The starting design was a 120-residue nanobody set against the ribosomal silencing factor RsfS from Amylolactobacillus. All structures and outcomes described here were computed, and none was measured in an experiment.

Target sequence: MNSKDLLKLIVGAVDEKHGEEIIVYDMRGISILSDYVVITNGNSNRQAHAITENVSEKLKEVNYYDFNIEGNKDSNWLLIDAKEVLVNVFTDEAREFYGLEKLWSDAKEIPVAELVD

Starting nanobody: QVQLVESGGGLVQAGGSLRLSCAASGSTFGISLMGWYRQAPGKQREVVATSRGSRPLGYADSVKGRFTISRDNDKNTVDLQMNNLKPEDTADYYCRAVQLISPDYPYDYWGQGTQVTVSS

Predicted starting complex, target first:
């Protein structure tokens, strides 16, 4: 599975659980840390966790196990490290508070419409 | 409460290297983000590099390929290895940590800073 197919699977899983304000940065040629960065938020810790778990379940369904999750049910920021795709799931207020988008905002955005049919 | 102590700054010639270190102490449970920021004279503070757990999340464009962030969660330390330093890297470098005790009450901590001066 190439990193673009992985990205589509992940964004689909985020969208299925109603992840809000989904942004995808194309980091290829800009960073060696990952090919793509996904950012989204849920309206609560519970929704952020549900989004994260759905991503995990979809990855496992296609036998992709090379990922780790940072954070727990009480976190306001969950990180799914799927190696080539880095997924950040925030609560609403946490997204601005951490201010992480400045690390990635020099990259080109991929329209979410291209990633979900 | 979290205390952050930076070390490793100093004067170095262009092309040289420095390693900054930041240690978090006190009640360190729940620290999520640790990172390095810098502020050059007359400029706004800018992000240099951040991490979550042992995972680097990104670097400012101006330092990519030259700086490496590393984090030791067991010791609550974050280091910044700075190679091939340039005069434009001259700044006060600050460590940041975010602690989450409760989802509604994140605590944002900053160190006192360590000055890096790169001479030509």
């Amino acid at each position: 599975m190439n990193s673009k197919d992985l990205l589509k699977l992940i964004v689909g899983a985020v969208d299925e659980k109603h992840g809000e304000e989904i942004i995808v940065y194309d980091m290829r040629g800009i960073s060696i840390l990952s090919d793509y960065v996904v950012i989204t938020n849920g309206n609560s810790n519970r929704q952020a966790h549900a989004i994260t778990e759905n991503v995990s379940e979809k990855l496992k369904e296609v036998n992709y196990y090379d990922f780790n999750i940072e954070g727990n049910k009480d976190s306001n920021w969950l990180l799914i490290d799927a190696k080539e795709v880095l997924v950040n799931v925030f609560t609403d207020e946490a997204r601005e508070f951490y201010g992480l988008e400045k690390l990635w905002s020099d990259a080109k955005e991929i329209p979410v419409a291209e990633l979900v049919d | 409460q979290v205390q952050l102590v930076e070390s490793g700054g100093g004067l170095v010639q262009a092309g040289g290297s420095l390693r900054l270190s930041c240690a978090a102490s006190g009640s360190t449970f729940g620290i999520s983000l640790m990172g390095w920021y810098r502020q050059a004279p007359g400029k706004q503070r800018e992000v240099v590099a951040t991490s979550r757990g042992s995972r680097p999340l990104g670097y400012a464009d101006s330092v990519k390929g030259r700086f490496t962030i590393s984090r030791d969660n067991d010791k609550n330390t974050v280091d910044l290895q700075m190679n091939n330093l340039k005069p434009e890297d001259t700044a006060d470098y600050y460590c940041r940590a975010v602690q989450l005790i409760s989802p509604d009450y994140p605590y944002d901590y900053w160190g006192q800073g360590t000055q890096v001066t790169v001479s030509s």

Numbering runs sequentially along each chain, with no antibody scheme. The binder's CDR2 lay across the target's strand residues E70, W77, L79 and D81, and reached its loop residue L33. CDR3 covered the target's helical F97 and Y98 and extended to the loop from D74 to N76. CDR1 met target W77, Y98 and L100, while the framework touched target L103, I30 and D106. Each design below carried one substitution in the template, meaning the best nanobody found up to that point.

G58L, in CDR2, was predicted to be severely damaging. The glycine had only grazed target L33, L103 and W104, and with leucine there the nanobody could not be placed reliably. A glycine beside hydrophobic residues can look like a cavity waiting to be filled, but this one probably marked a close approach with no room for a large side chain.

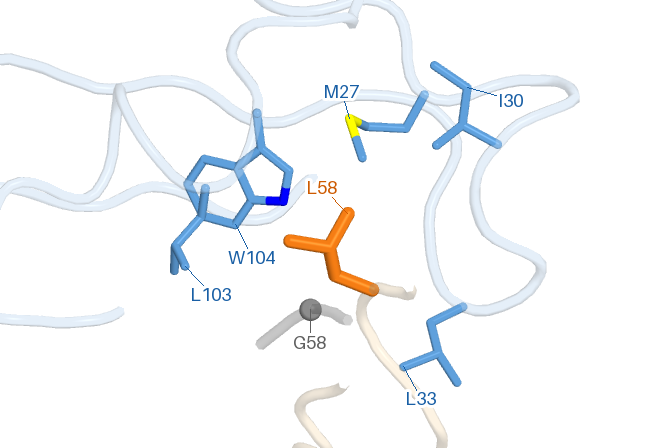
G58L beside target L33, L103 and W104, with the old side chain in gray, the new one in orange and target residues in blue. Dashes in these pictures mark polar contacts in a single prediction; the description keeps to bonds found in a majority of the models.

P106G, in CDR3, ranked worse than the template. The proline had rested against target F97, whereas the glycine design had no dependable binding geometry. Glycine removes the ring's nonpolar surface and frees the backbone, so lost packing and a looser loop were both plausible causes.

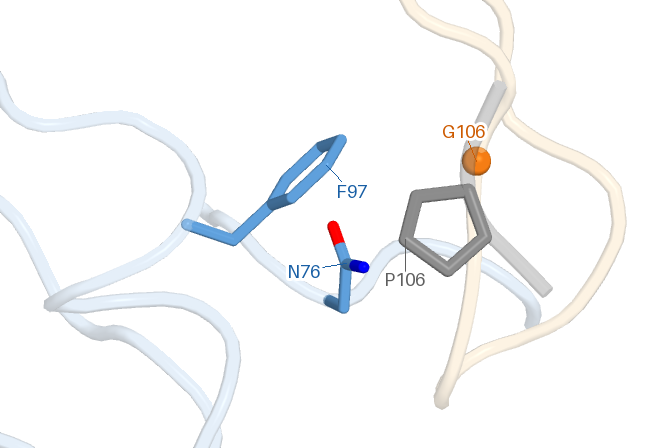
P106G with target N76 and F97.

P56I, in CDR2, was computed to be favorable, and this design became the template. Proline had packed against target L33, which isoleucine only brushed. Elsewhere, binder V47 gained contact with target K102, binder S32 lost its hydrogen bond to target Y98, and binder L33 and T50 both lost their packing with target L100. These contacts did not explain the gain, though releasing proline's backbone constraint may have helped CDR2 settle.

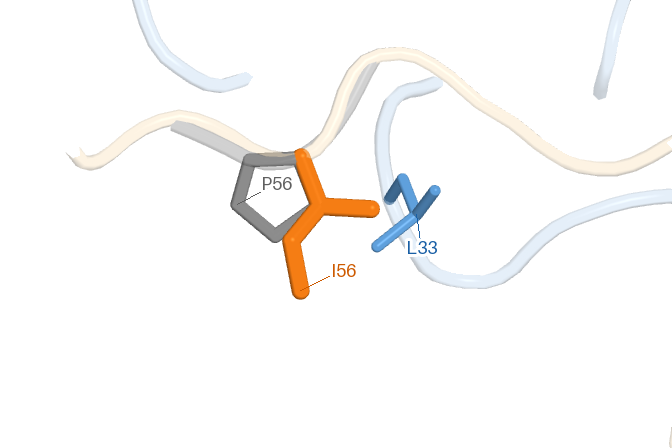
P56I next to target L33.

With R52L, also in CDR2, the modelled interaction got much weaker. The arginine had lain along target E70, W77 and L79 and hydrogen bonded to the backbone of E70 and W77. The leucine design found no convincing placement. Leucine offers nonpolar surface, but its side chain cannot hydrogen bond, which probably mattered beside these polar groups.

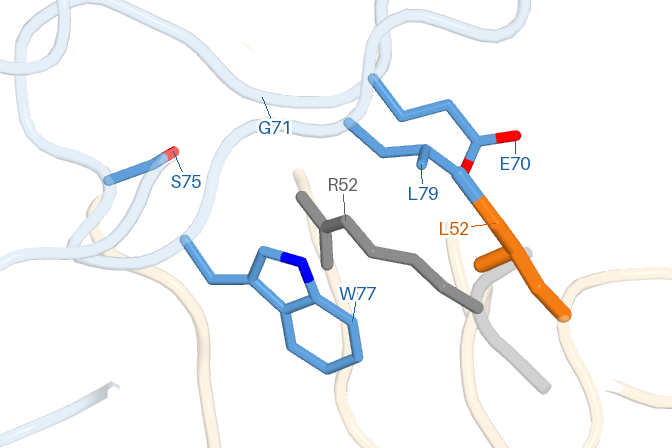
R52L among target E70, W77 and L79.

R52I ranked far worse as well. Arginine's hydrogen bonds were again removed, and the docking became uncertain. Two differently branched hydrophobic residues faring alike suggested that nonpolar contact with target W77 and L79 was not enough at this position.

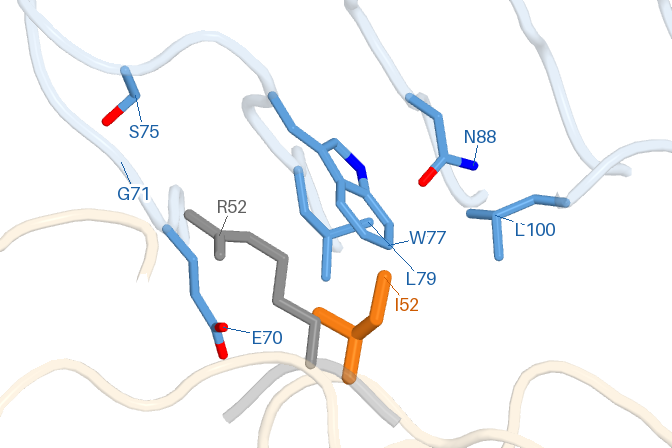
R52I with target E70, S75, W77 and L79.

G58F was predicted to diminish binding sharply. Where glycine had sat lightly against target L33, L103 and W104, phenylalanine left no trustworthy model of the complex. An aromatic ring suits such neighbors chemically, so lack of space again seemed the likelier problem.

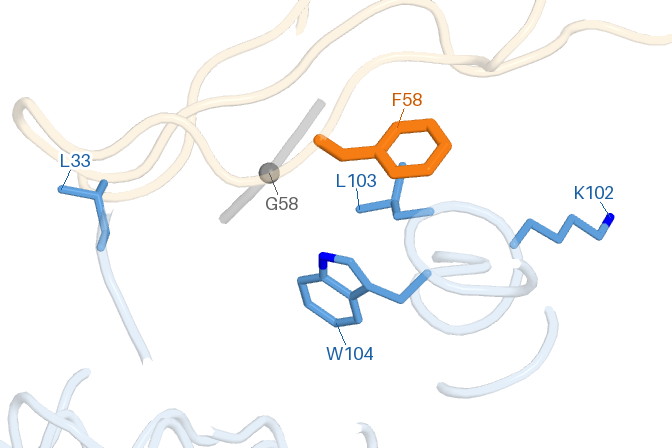
G58F near target L33, K102, L103 and W104.

S32V, in CDR1, was predicted to be tolerated, ranking about level with the template, and was not carried forward. Serine and valine each made only glancing contact with target Y98. The serine's hydrogen bond had already disappeared with P56I, so there was apparently little to lose by removing the hydroxyl.

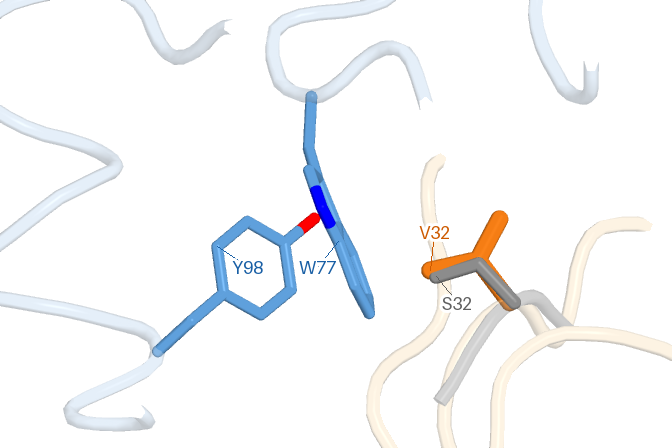
S32V beside target W77 and Y98.

G58E was computed to be strongly unfavorable. Glycine's light contact with target L33, L103 and W104 gave way to a complex with no well-defined arrangement. Burying a carboxylate there would be costly, but aliphatic, aromatic and acidic replacements had now all ranked poorly. The simplest shared explanation was their bulk, or a backbone shape that needed glycine.

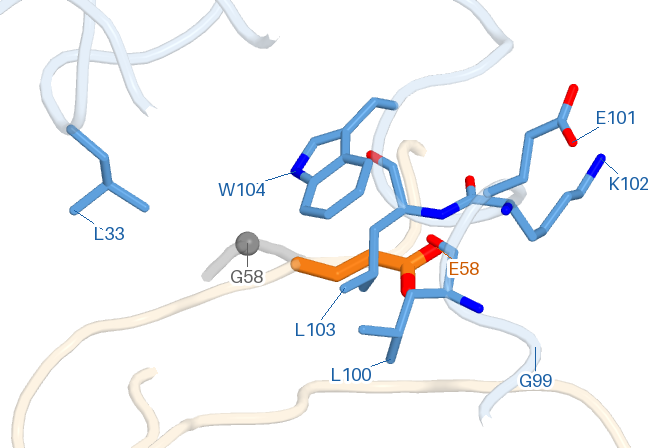
G58E laid onto the template's pose, with target L33, L103 and W104.

L57F, in CDR2, made the modelled interaction far weaker. The leucine had nestled against target W77 and L79 while its backbone hydrogen bonded to target W104. No reliable pose emerged for phenylalanine. The larger, flat ring may have fitted badly enough to disturb the backbone bond along with the packing.

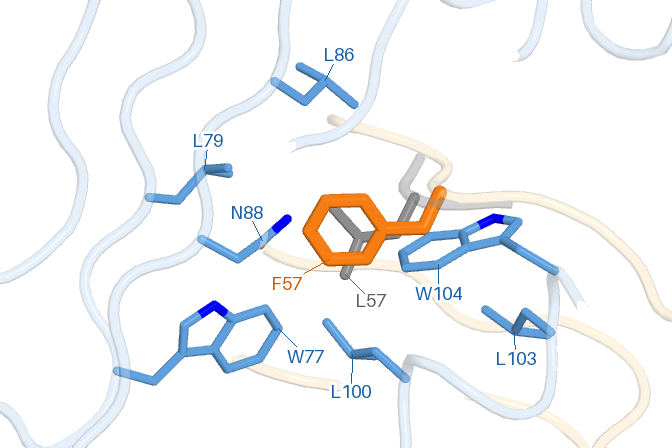
L57F among target W77, L79, L100 and W104.

R96M, at the base of CDR3, was predicted to be highly damaging. Arginine had donated hydrogen bonds to the backbone of target F97 and Y98, and the methionine design could not be docked with confidence. Methionine keeps a long, flexible chain but has no donor, which pointed to arginine's polar tip as the useful part.

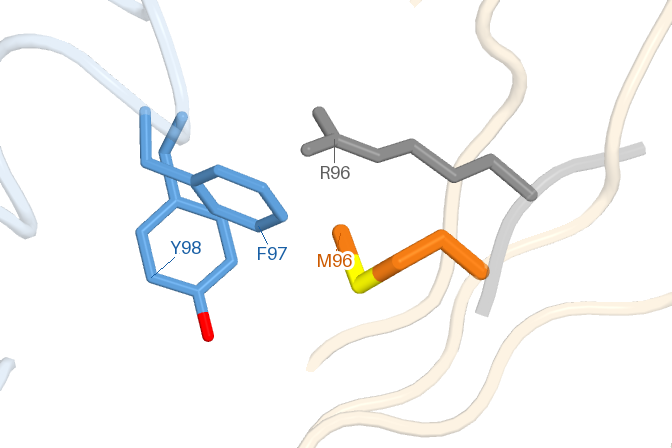
R96M facing target F97 and Y98.

S51K, in CDR2, ranked far below the template. Serine had just reached target W77, and lysine made no lasting contact with the target. Binder L33 regained target L100, but packing was lost between binder V47 and target K102, binder T50 and target L103, and binder L100 and target N76. Accommodating the long, charged chain seemed to have shifted the wider interface.

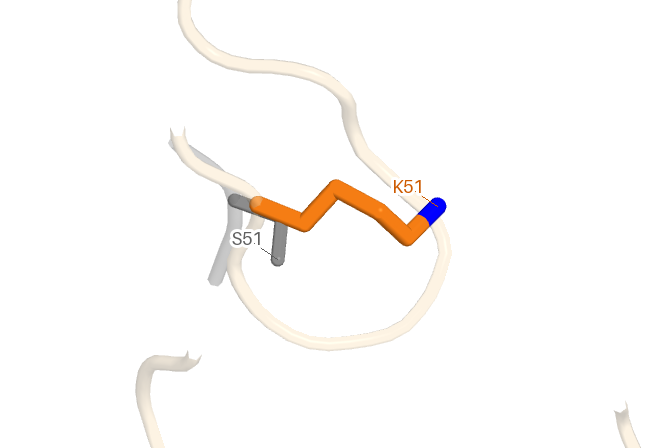
S51K, with no target residue close enough to be drawn.

R55Y, further along CDR2, was predicted to diminish binding greatly. Arginine had formed a salt bridge with target D81, hydrogen bonded to the backbone of target L33 and K83, and lain against target L79, D81 and L86. Tyrosine kept only the packing with L79 and D81. A neutral ring could cover part of the same surface, so the missing charge and hydrogen bonds were the likely cost.

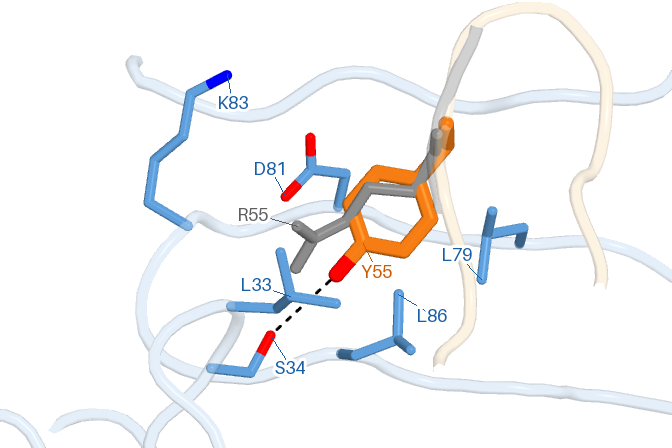
R55Y with target L33, L79, D81, K83 and L86.

L57R was computed to be very unfavorable. Leucine's fit against target W77 and L79 was replaced by an unresolved binding mode. Arginine would bring a charge into a hydrophobic patch, and together with the phenylalanine result this suggested a site selective for both size and nonpolar character.

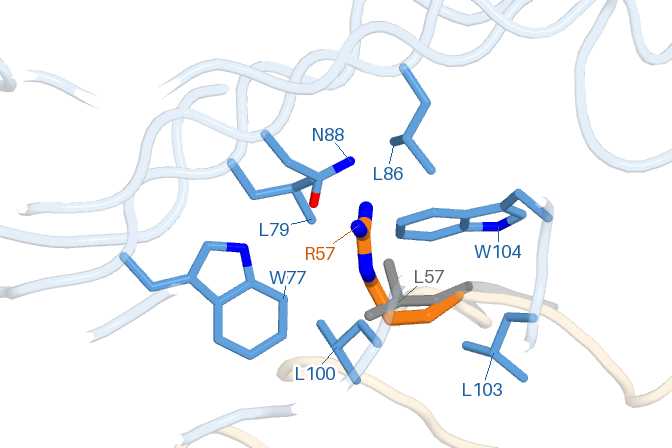
L57R superimposed on the template's pose, among target W77, L79, L100 and W104.

With R96H, the modelled interaction again became much weaker. No credible pose remained to replace arginine's bonds to the backbone of target F97 and Y98. Histidine can donate a hydrogen bond, but it is shorter and mostly neutral. Since methionine had offered length without a donor, the position appeared to need both, and perhaps the charge too.

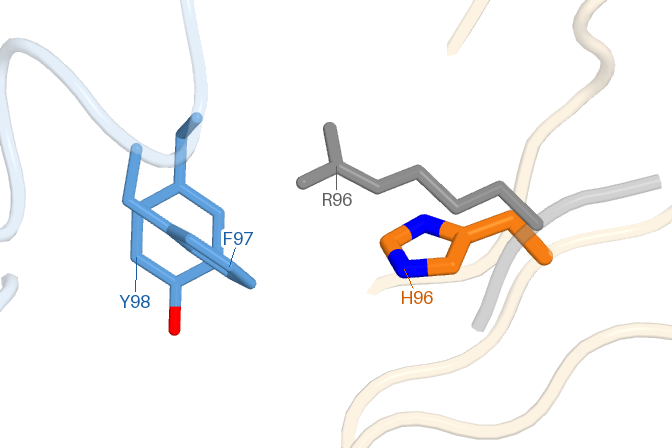
R96H beside target F97 and Y98.

G53R, in CDR2, was predicted to boost binding and joined P56I in the template. Glycine had made no steady contact, whereas the arginine hydrogen bonded through its backbone to target E70. Its neighbors engaged that glutamate too: binder R52 gained a salt bridge, and binder S54 gained backbone and side-chain hydrogen bonds. The benefit probably came from a loop conformation better arranged around E70, possibly helped by extra positive charge near an acidic residue.

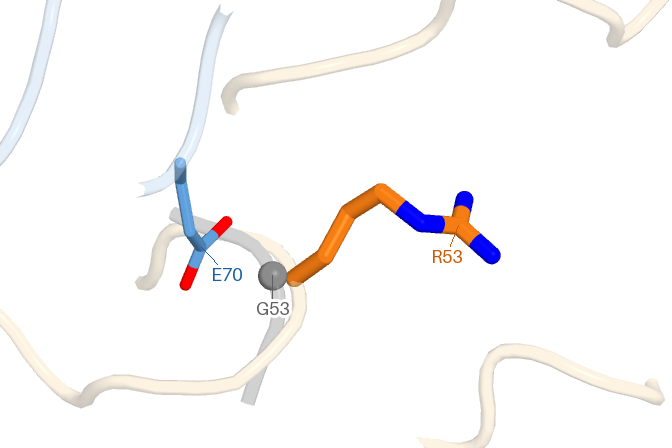
G53R with target E70.

T50Y, at the start of CDR2, ranked far worse than the new template. Threonine had sat against target L103, and the tyrosine design had no settled position on the target. Its much larger side chain most likely crowded the helical stretch around that leucine.

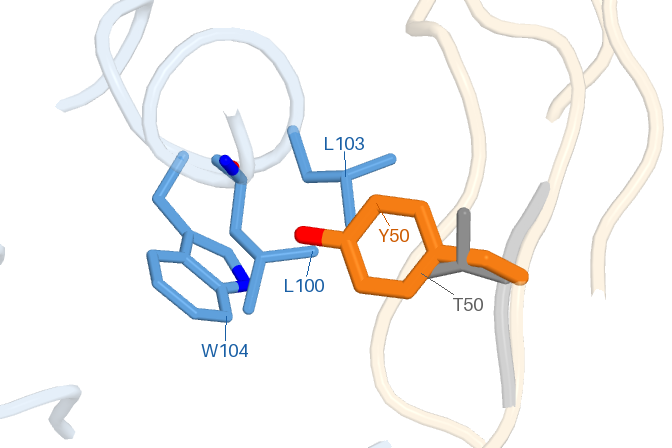
T50Y laid onto the template's pose, near target L100, L103 and W104.

L33V, in the binder's CDR1, was predicted to be heavily damaging. Leucine had leaned on target W77, while valine left the complex poorly defined. Although the substitution looks conservative, valine is shorter and branches closer to the backbone, so it may have been unable to reach the tryptophan.

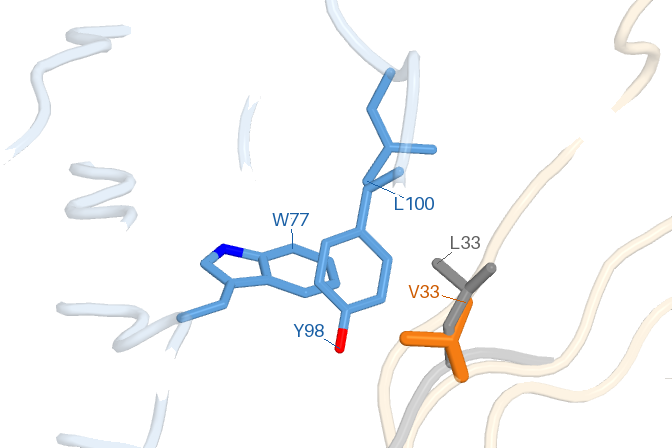
Binder L33V with target W77, Y98 and L100.

R52S was predicted to be advantageous and was kept. Serine gave up arginine's salt bridge with target E70, its bonds to the target backbone and its packing with E70, W77 and L79, and simply hydrogen bonded to E70. Binder S32 gained packing with target W77, as did binder L33 with target L100. Meanwhile, binder T50 came off target L103 and binder R55 off target L79.

Unlike leucine and isoleucine, serine could still offer E70 a polar partner, and its small size may have let CDR1 sit closer. However, only serine was tried after G53R, so its benefit may have depended on the hydrogen bonds that binder R53 and S54 already made.

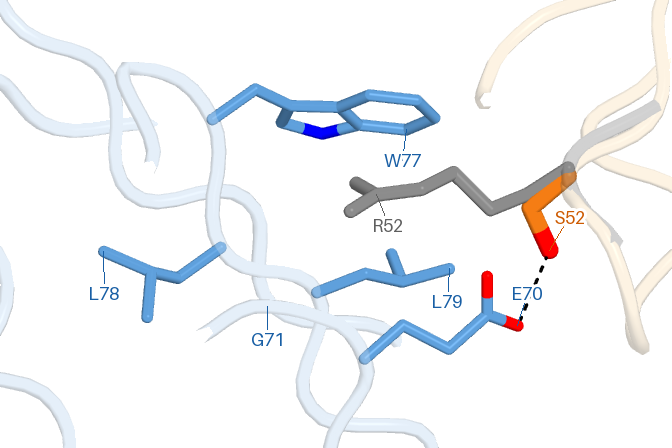
R52S beside target E70, W77 and L79.

The best design overall combined P56I, G53R and R52S. It ranked far better than the starting nanobody, and its interface was predicted with confidence.

Final nanobody: QVQLVESGGGLVQAGGSLRLSCAASGSTFGISLMGWYRQAPGKQREVVATSSRSRILGYADSVKGRFTISRDNDKNTVDLQMNNLKPEDTADYYCRAVQLISPDYPYDYWGQGTQVTVSS

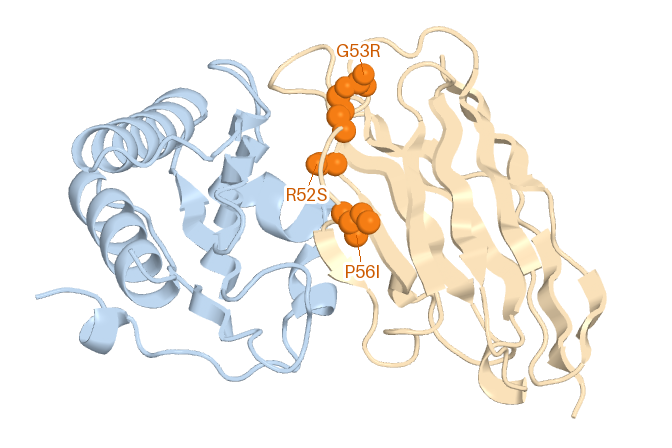
The whole final complex, with the target in pale blue, the binder in pale orange and the side chains from R52S, G53R and P56I as orange spheres.

For this target, the predictions favored a binder that paired polar groups precisely around a closely fitted hydrophobic center. Target E70 was best served by hydrogen bonds from binder S52, S54 and the backbone of R53. Arginine was preferred at binder position 55, for the salt bridge to target D81, and at 96, for the backbone of target F97 and Y98. Leucines at binder positions 33 and 57 suited the patch around target W77 and L100. Proline did better than glycine at binder position 106, against target F97, and isoleucine did better than proline at 56, beside target L33.

The predictions also favored keeping binder positions 50, 51 and 58 small, with glycine at 58, while position 32 accepted serine or valine. They argued against adding bulk where the chains approached closely, putting leucine or isoleucine at 52, removing the arginines at 55 and 96, or resizing the central leucines, even with another hydrophobic residue.